# Mutations at the interface of a minibinder with Caenorhabditis coiled-coil domain-containing protein 25

Target, from Caenorhabditis coiled-coil domain-containing protein 25: MVFGFISSTVTPPALIFMGEHQVENEKLFKCGDPGDVWFHVDKVSSAHVYLQLPSGITIDTIPEELLEECCQLVKKNSIQGVKMEKVEVNYTLKENLKKVKGMQTGEIGFYDKNIIKSRSVLKKNTKKVLQQLEGTQWKT

Starting minibinder, 73 residues: QELRFRNMLYEVPKDLNEEEMLEYAKEKAKEDERLKDYERIEDPEIDGREAKLNKKDKSSKKYFLVNIPVYDV

A model of the two together, with the target as the first chain:
């Protein structure tokens, strides 16, 4: 399933999409815009999360609460990552993602690894941060 | 030209019926700067309406989710 979420940490609210499995992650990759922001837990498997940037906001200016919501969402949707006290979450523009011939299913490369951003994300904050966001979930 | 679908969320007055909300969304899509770089867009379609947008929000407005066919350059 592809899940959608609506973040009210910004006005107007922001749209967030998440793939449940590899097929849905592939669909999100194909259907997104180059300027959407991709989120994934570092070093372990996780859902792929895409943020549609609000008007006038860049990947460098994402409000902290919105950024934290996206990062906590991928952490919670990682079989290994959900149990860890702290993970690093990588995020970058969709246009920086590279699918190359010969990659394994679910594997993603990057055109420029130096522009990938990272955020430390703590388990202790997961429930509080996601409480409202998860209540907005729908199936696309 | 490659057809894709773009989800967009638009703020609409609470008292609109479905047809009125779609018409409102058509007008908002024409103004939306996020859609201006596509070669062409089609009329919005209802998507995720049953996903219960902002169920707990008590404002005088609601948010209407649409699916917009878009064509890349």
């Amino acid at each position: 399933m592809v899940f959608g979420f609506i973040s009210s940490t910004v006005t107007p609210p922001a749209l967030i999409f998440m793939g449940e499995h590899q097929v849905e992650n592939e669909k999100l990759f194909k259907c997104g815009d180059p300027g959407d922001v991709w989120f994934h837990v570092d070093k372990v498997s996780s859902a792929h999360v895409y943020l549609q940037l609000p008007s006038g906001i860049t990947i460098d200016t994402i409000p902290e609460e919105l950024l934290e919501e996206c990062c906590q969402l991928v952490k919670k949707n990682s079989i290994q990552g959900v149990k860890m006290e702290k993970v690093e979450v990588n995020y970058t523009l969709k246009e920086n993602l590279k699918k190359v011939k010969g990659m394994q299913t679910g594997e993603i490369g990057f055109y420029d690894k130096n522009i990938i951003k990272s955020r430390s994300v703590l388990k202790k904050n997961t429930k509080k941060v996601l409480q409202q966001l998860e209540g907005t979930q729908w199936k696309t | 030209q490659e057809l894709r679908f773009r989800n967009m969320l638009y703020e609409v007055p609470k008292d609109l019926n479905e047809e009125e909300m779609l018409e409102y969304a058509k007008e908002k899509a024409k103004e939306d700067e996020r859609l201006k770089d596509y070669e062409r867009i089609e009329d919005p379609e209802i998507d995720g309406r049953e996903a219960k947008l902002n169920k707990k929000d008590k404002s005088s407005k609601k948010y209407f989710l649409v699916n917009i066919p878009v064509y890349d350059v």

The site has a polar side and a hydrophobic side. On the polar side, the target presents the carboxylates of Asp33 and Asp36, the amide of Gln52 and the backbone of Cys31 and Gly32. The starting binder meets these with Arg4 and Arg6 from its first strand and Tyr38 from a loop. On the hydrophobic side, target Ile6, Pro13, Leu15, Phe17 and Trp138 lie against binder Asn7, Leu9, Leu53, Tyr63 and Leu65.

All structures and changes in binding described here are computed predictions, not measurements. Each mutant is made from, and compared with, the best design so far, called the incumbent.

## The first strand and the acidic loop

The p.Arg4Tyr mutant ranks about level with the starting design. Binder Arg4 lies against target Cys31, hydrogen bonds to the backbone of Cys31 and Gly32, and forms a salt bridge with Asp33. The uncharged tyrosine gives up the polar links and rests against target Lys30 and Cys31, while binder Arg6 and Tyr38 lose some packing. The ring's contact may offset these losses, or the links may count for little in this design. Arg4 is retained.

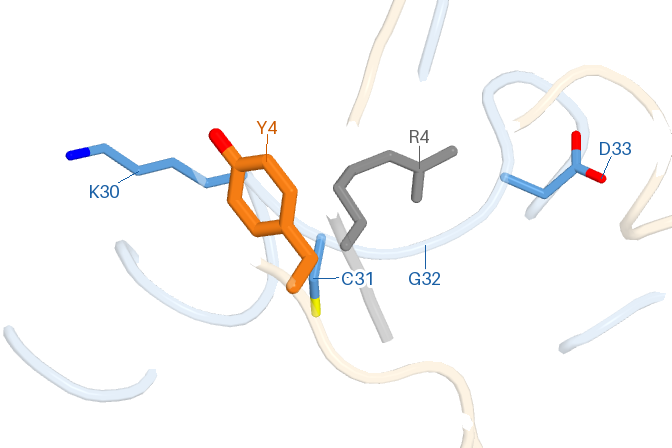
Binder p.Arg4Tyr, with the old side chain in gray, the new one in orange, and target Lys30, Cys31, Gly32 and Asp33 in blue. The close-ups each come from a single predicted structure, whose polar contacts are dashed; some don't hold up in repeat predictions, and the text doesn't count them.

## The loop beside target Ile6

The p.Leu53Ile mutation is expected to hurt binding. Both side chains at this binder loop position touch target Ile6, and the mutant adds a contact between binder Arg49 and target Trp138, so the contacts do not explain the decline. Isoleucine branches closer to the backbone than leucine and may fit the loop less comfortably, despite its similar hydrophobicity.

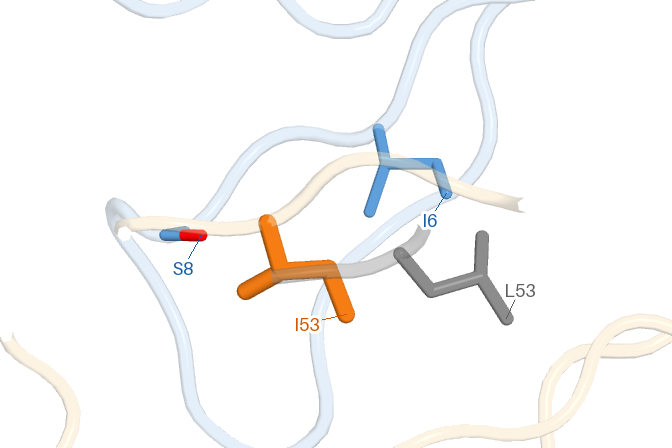
Binder p.Leu53Ile near target Ile6 and Ser8, with the old binder laid onto the new pose.

## The arginines facing target Asp33

With p.Arg6Val, predicted binding is essentially unchanged. Binder Arg6 forms salt bridges with target Asp33 and Asp36 and a hydrogen bond with Gln52, whereas the short, nonpolar valine makes no lasting contact. Binder Arg4 also loses its bonds to target Cys31 and Asp33. That so much can go without penalty suggests that this charged network contributes little to the starting design, perhaps because water competes for the same groups. The mutation is not carried forward.

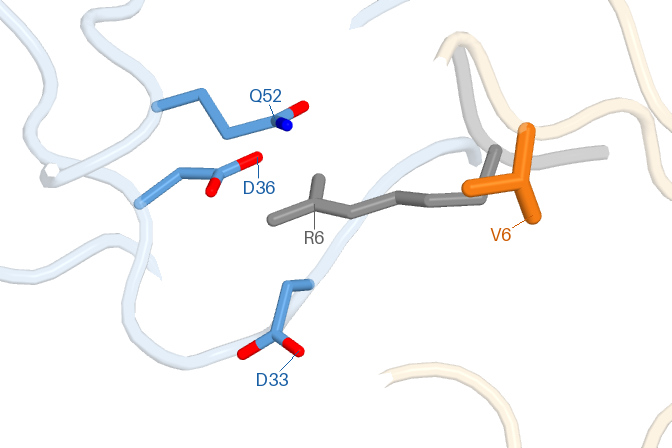
Binder p.Arg6Val with target Asp33, Asp36 and Gln52.

The p.Arg4Lys mutant ranks about the same as the incumbent. Lysine preserves the positive charge and still touches target Cys31, but makes neither the backbone hydrogen bonds nor the salt bridge to target Asp33. As with tyrosine, the starting design appears to tolerate losing the polar contacts of binder position 4. It remains the incumbent.

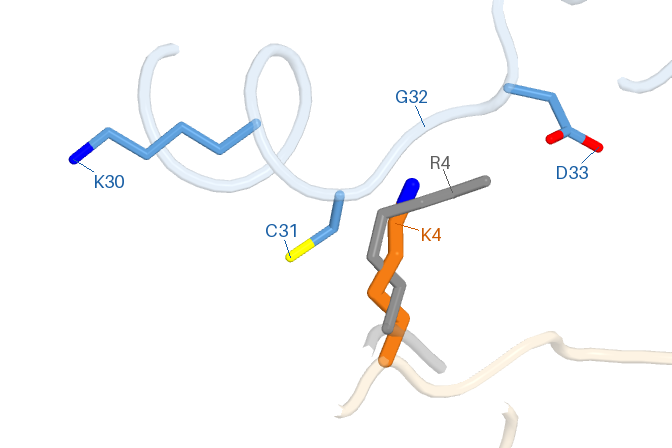
Binder p.Arg4Lys beside the target segment from Lys30 to Asp33.

## The third strand and the adjoining loop

The p.Ala51Thr mutant is a poorer predicted binder. Neither residue at this binder loop position holds a steady contact with the target, but the binder shifts its pose. Binder Arg49 now reaches target Trp138 and the backbone of Lys139, and binder Lys52 bonds to the backbone of target Gly135. The larger, branched threonine may alter how the loop sits, at a cost that the added contacts do not repay.

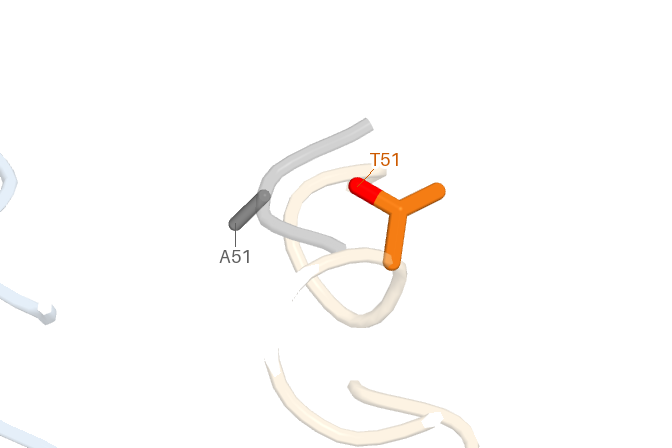
Binder p.Ala51Thr, with the old binder overlaid on the new pose and no target residue near enough to draw.

The p.Gly48Trp mutant ranks lower than the incumbent. Position 48, in the binder's third strand, makes no stable target contact as either glycine or tryptophan. Elsewhere, packing is lost between binder Leu53 and target Ile6, and between binder Arg6 and target Gln52. The bulky indole probably acts indirectly, disturbing the binder's fit while adding no interface of its own.

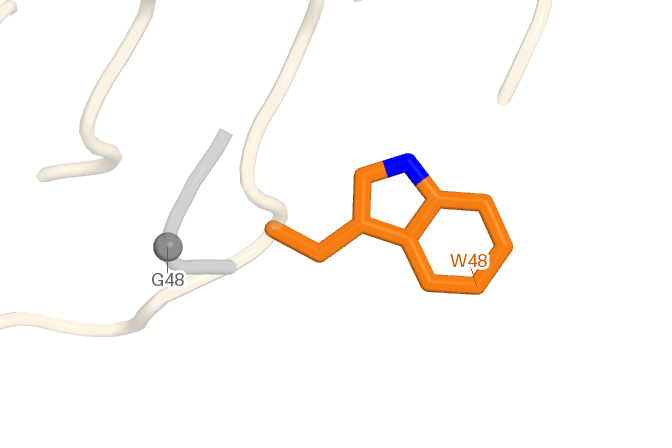
Binder p.Gly48Trp, with the old binder superposed on the new pose and no target residue within drawing range.

The p.Leu53Trp mutant is expected to be a weaker binder. Tryptophan keeps the contact that leucine makes with target Ile6 and extends to target Pro13, but the pose shifts. Taken with the isoleucine result, this suggests that binder position 53 depends on the shape of leucine as well as its hydrophobic character. The starting design stays in place.

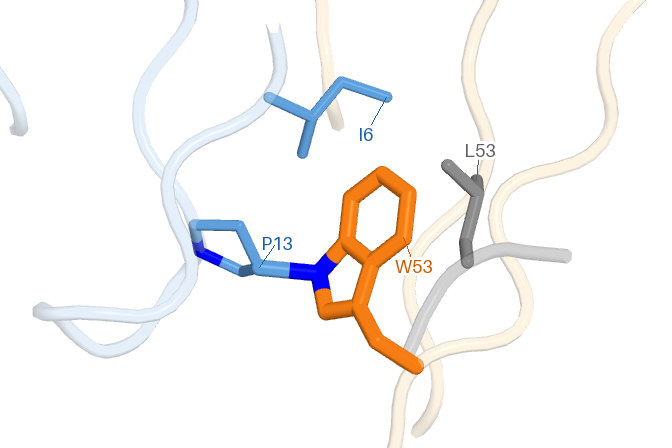
Binder p.Leu53Trp with target Ile6 and Pro13, the old binder laid onto the new pose.

## The first strand at target Phe17

The p.Asn7Pro mutant is a far better predicted binder and becomes the incumbent. Like asparagine, proline lies against target Phe17 and makes a backbone hydrogen bond to target Gln52. The only added contact is between binder Leu53 and target Pro13, so the contacts alone hardly account for the size of the gain. Proline's compact, nonpolar ring plausibly suits an aromatic neighbor better than a polar amide does. It also restricts the backbone, which may hold its carbonyl ready to accept the hydrogen bond.

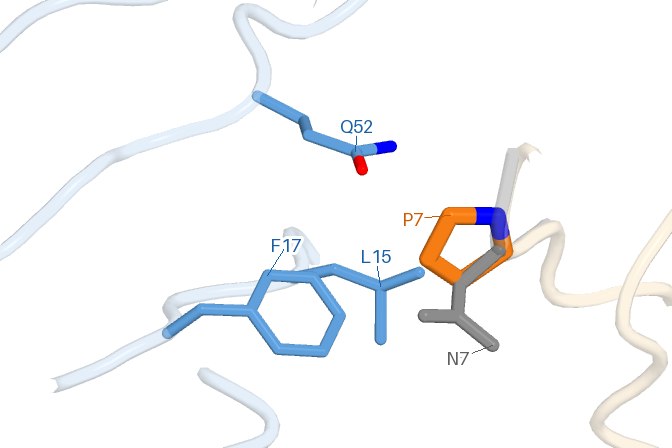
Binder p.Asn7Pro with target Leu15, Phe17 and Gln52.

Made on this new incumbent, p.Pro7Phe is expected to hurt. Phenylalanine preserves the contacts with target Phe17 and Gln52 and reaches on to Trp138 and Thr140, while binder Asn54 engages target Gln132. However, binder Leu9 loses touch with target Leu15, and the backbone restraint of proline is gone. A compact, rigid residue seems to be worth more here than a larger hydrophobic surface, and Pro7 is kept.

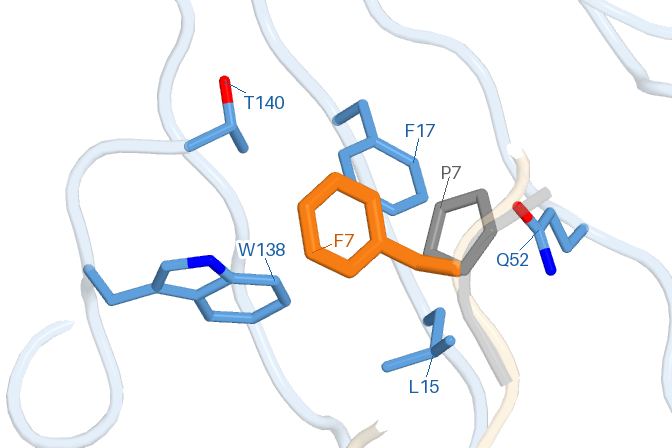
Binder p.Pro7Phe among target Leu15, Phe17, Gln52, Trp138 and Thr140.

## The loop facing target Ser8 and Gln132

The p.Asn54Ser mutant ranks higher and is carried forward, so the incumbent is now p.Asn7Pro/p.Asn54Ser. Binder Asn54 only grazes target Gln132, and serine likewise just brushes target Ser8, Gln132 and Thr136. The new contacts come from its neighbors: binder Lys52 hydrogen bonds to the backbone of target Gly135, binder Lys56 settles against target Gln132, and binder Asp57 hydrogen bonds to target Ser8. Binder Leu53 gives up its contact with target Pro13. A small polar side chain may let the loop adopt a shape that brings these neighbors into reach.

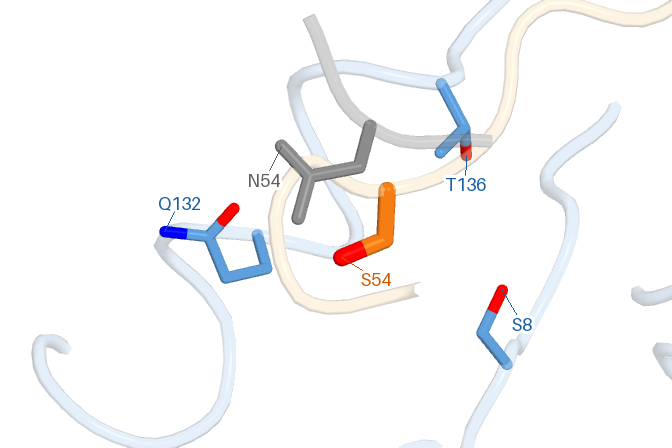
Binder p.Asn54Ser near target Ser8, Gln132 and Thr136.

## The first strand at target Cys31

On the double mutant, p.Arg4Lys is expected to weaken binding. Lysine keeps the contact with target Cys31 and the salt bridge to Asp33, but its hydrogen bond goes to the backbone of target Gly32 instead of Cys31. Since the same mutation is neutral in the starting design, its effect depends on the background. The geometry of arginine's guanidinium group may matter more once the rest of the interface is better seated.

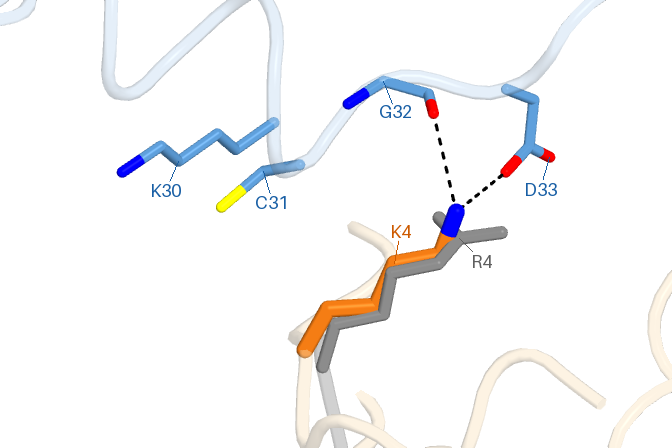
Binder p.Arg4Lys with target Lys30, Cys31, Gly32 and Asp33.

The p.Arg4Trp mutant is a poorer predicted binder. The indole spreads over target Val2, Phe17, Lys27, Leu28 and Cys31, and the residue hydrogen bonds to target Thr140, but arginine's salt bridge and its bond to the Cys31 backbone disappear. Binder Pro7 and Met8 gain packing, whereas binder Arg6 loses its polar links to target Asp33 and Gln52, and binder Leu9 leaves target Ile6. In this background, broad new contact apparently fails to make up for the disrupted arrangement. Arg4 stays.

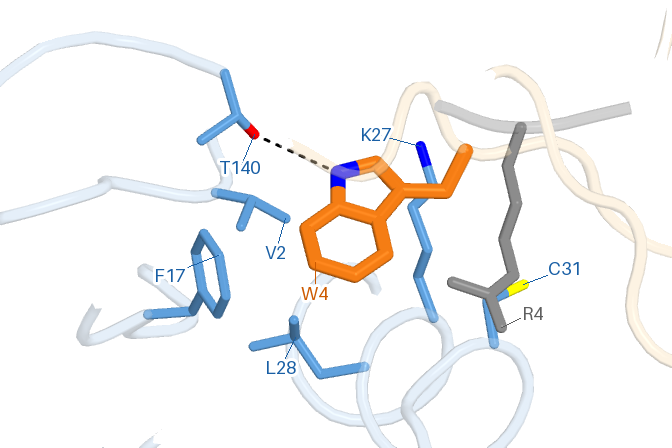
Binder p.Arg4Trp with target Val2, Phe17, Lys27, Leu28, Cys31 and Thr140, the old binder overlaid on the new pose.

## The loop across target Ile6, Ser8 and Gly135

The p.Ser54Ala mutant ranks below the incumbent. Alanine makes no persistent target contact, and the links from binder Lys52, Lys56 and Asp57 to target Gly135, Gln132 and Ser8, respectively, are lost. These are the same links that arrive with serine, so small size alone is evidently insufficient. The hydroxyl may support a loop conformation that neither a methyl group nor the longer asparagine maintains.

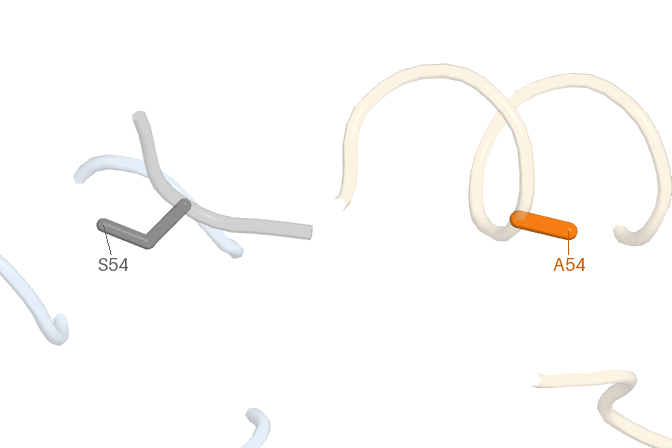
Binder p.Ser54Ala, with the old binder laid onto the new pose and no target residue close enough to show.

The p.Ala51Ile mutation is expected to hurt. Binder Ala51 only skims target Ile6, and isoleucine makes full contact with it, yet the loop loses the same links to target Gly135, Gln132 and Ser8. Threonine and isoleucine both branch at the β-carbon and both rank below alanine, which suggests that the loop has little room for such bulk here. The incumbent is unchanged.

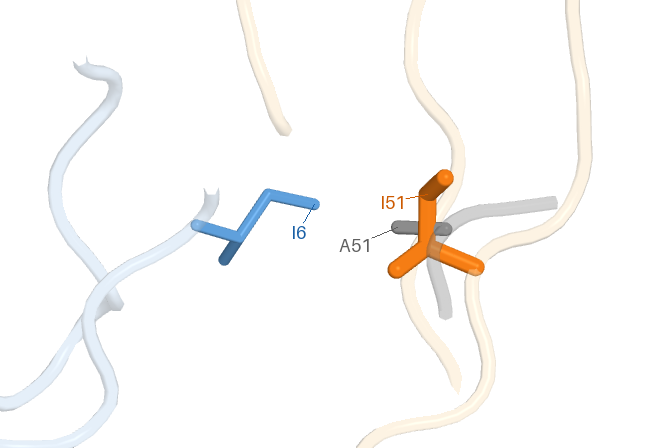
Binder p.Ala51Ile beside target Ile6.

## The second strand

The p.Arg40Ile mutant is expected to be a weaker binder. Neither side chain at this position in the binder's second strand consistently reaches the target. Binder Arg6 loses its hydrogen bond to target Gln52, while the backbone of binder Lys56 gains one to target Gln132. This exchange does not clearly explain the result; an indirect effect of removing the charge is possible. Arg40 is retained.

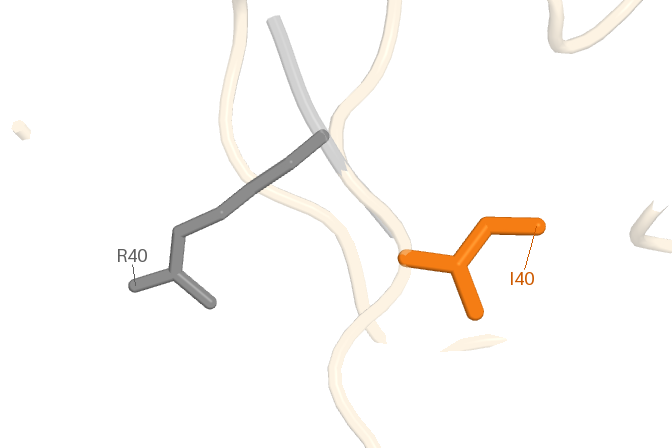
Binder p.Arg40Ile, with the old binder superposed on the new pose and no target residue near enough to appear.

## The loop at target Gly135

The p.Lys52Phe mutant ranks lower. Binder Lys52 lies against Gly135, in a target helix, and hydrogen bonds to its backbone. Phenylalanine loses both interactions and makes only glancing contact with target Ile6 and Thr136. Binder Leu53 regains target Pro13, but binder Lys56 and Asp57 come away from target Gln132 and Ser8. The long, flexible lysine may act as a tether for the loop, a role that a nonpolar ring does not fill.

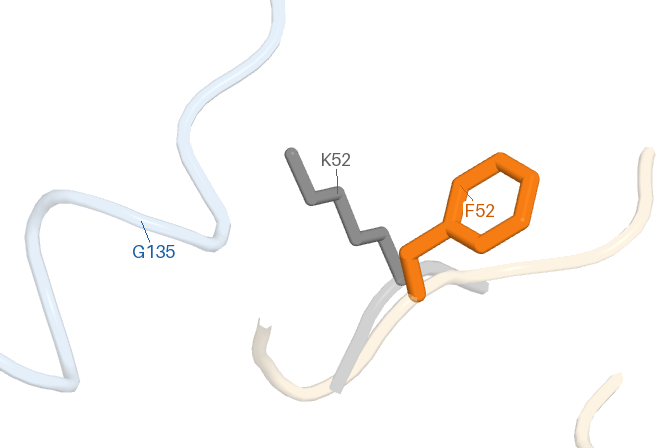
Binder p.Lys52Phe next to target Gly135.

The p.Lys52Asn mutant is a poorer predicted binder than the incumbent. Asparagine can hydrogen bond, yet it too loses target Gly135 and merely brushes Ile6 and Thr136. Binder Ser54 gains contact with target Gln132, but the hydrogen bond from binder Asp57 to target Ser8 breaks. Both replacements at position 52 are consistent with a need for lysine's reach, its charge, or both, and Lys52 is kept.

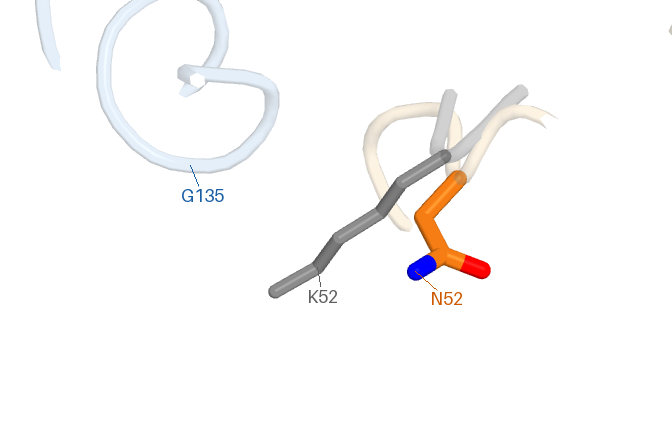
Binder p.Lys52Asn next to target Gly135.

## The whole interface

The best design overall is p.Asn7Pro/p.Asn54Ser. It ranks far higher than the starting design, and its interface is predicted with confidence.

Final minibinder: QELRFRPMLYEVPKDLNEEEMLEYAKEKAKEDERLKDYERIEDPEIDGREAKLSKKDKSSKKYFLVNIPVYDV

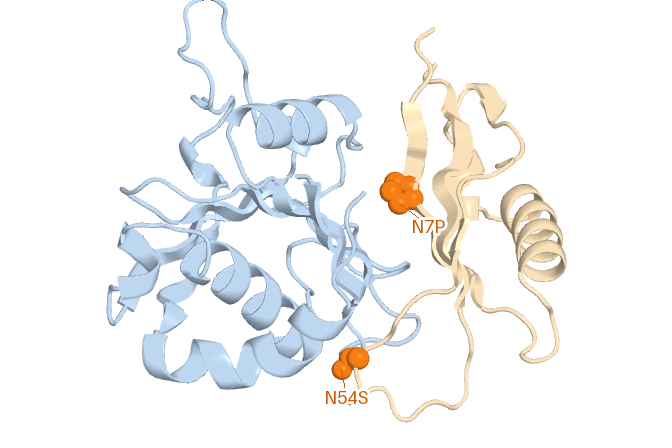
The final complex, with the target in pale blue, the binder in pale orange, and the side chains introduced by p.Asn7Pro/p.Asn54Ser as orange spheres.

On the hydrophobic side of this target, the predictions favor a compact, rigid proline at binder position 7, set against target Phe17 with its backbone bonded to Gln52. They also favor leucine at binder position 53, against target Ile6. Binder Leu9, Tyr63, Leu65 and Arg49 complete the cover over target Ile6, Pro12, Pro13, Leu15 and Trp138, although no mutant tests them.

On the polar side, the predictions favor arginine at binder position 4, joining the backbone of target Cys31 to Asp33, a preference seen only in the design carrying Pro7 and Ser54. Binder Arg6 and Tyr38 also engage this acidic loop, but Arg6 is replaceable by valine in the starting design and Tyr38 is untested.

In the binder loop, the favored residues are a small alanine at 51, a long, positively charged lysine at 52 and a small, hydroxyl-bearing serine at 54. With these, the loop reaches target Ser8, Gln132 and Gly135. The predictions disfavor β-branched residues at binder positions 51 and 53, isoleucine in place of Arg40, and the large aromatics tried at 7, 48, 52 and 53, as well as tryptophan at 4. Larger side chains often add contacts here and still rank lower, so the modelled target appears to reward a well-placed backbone more than extra bulk.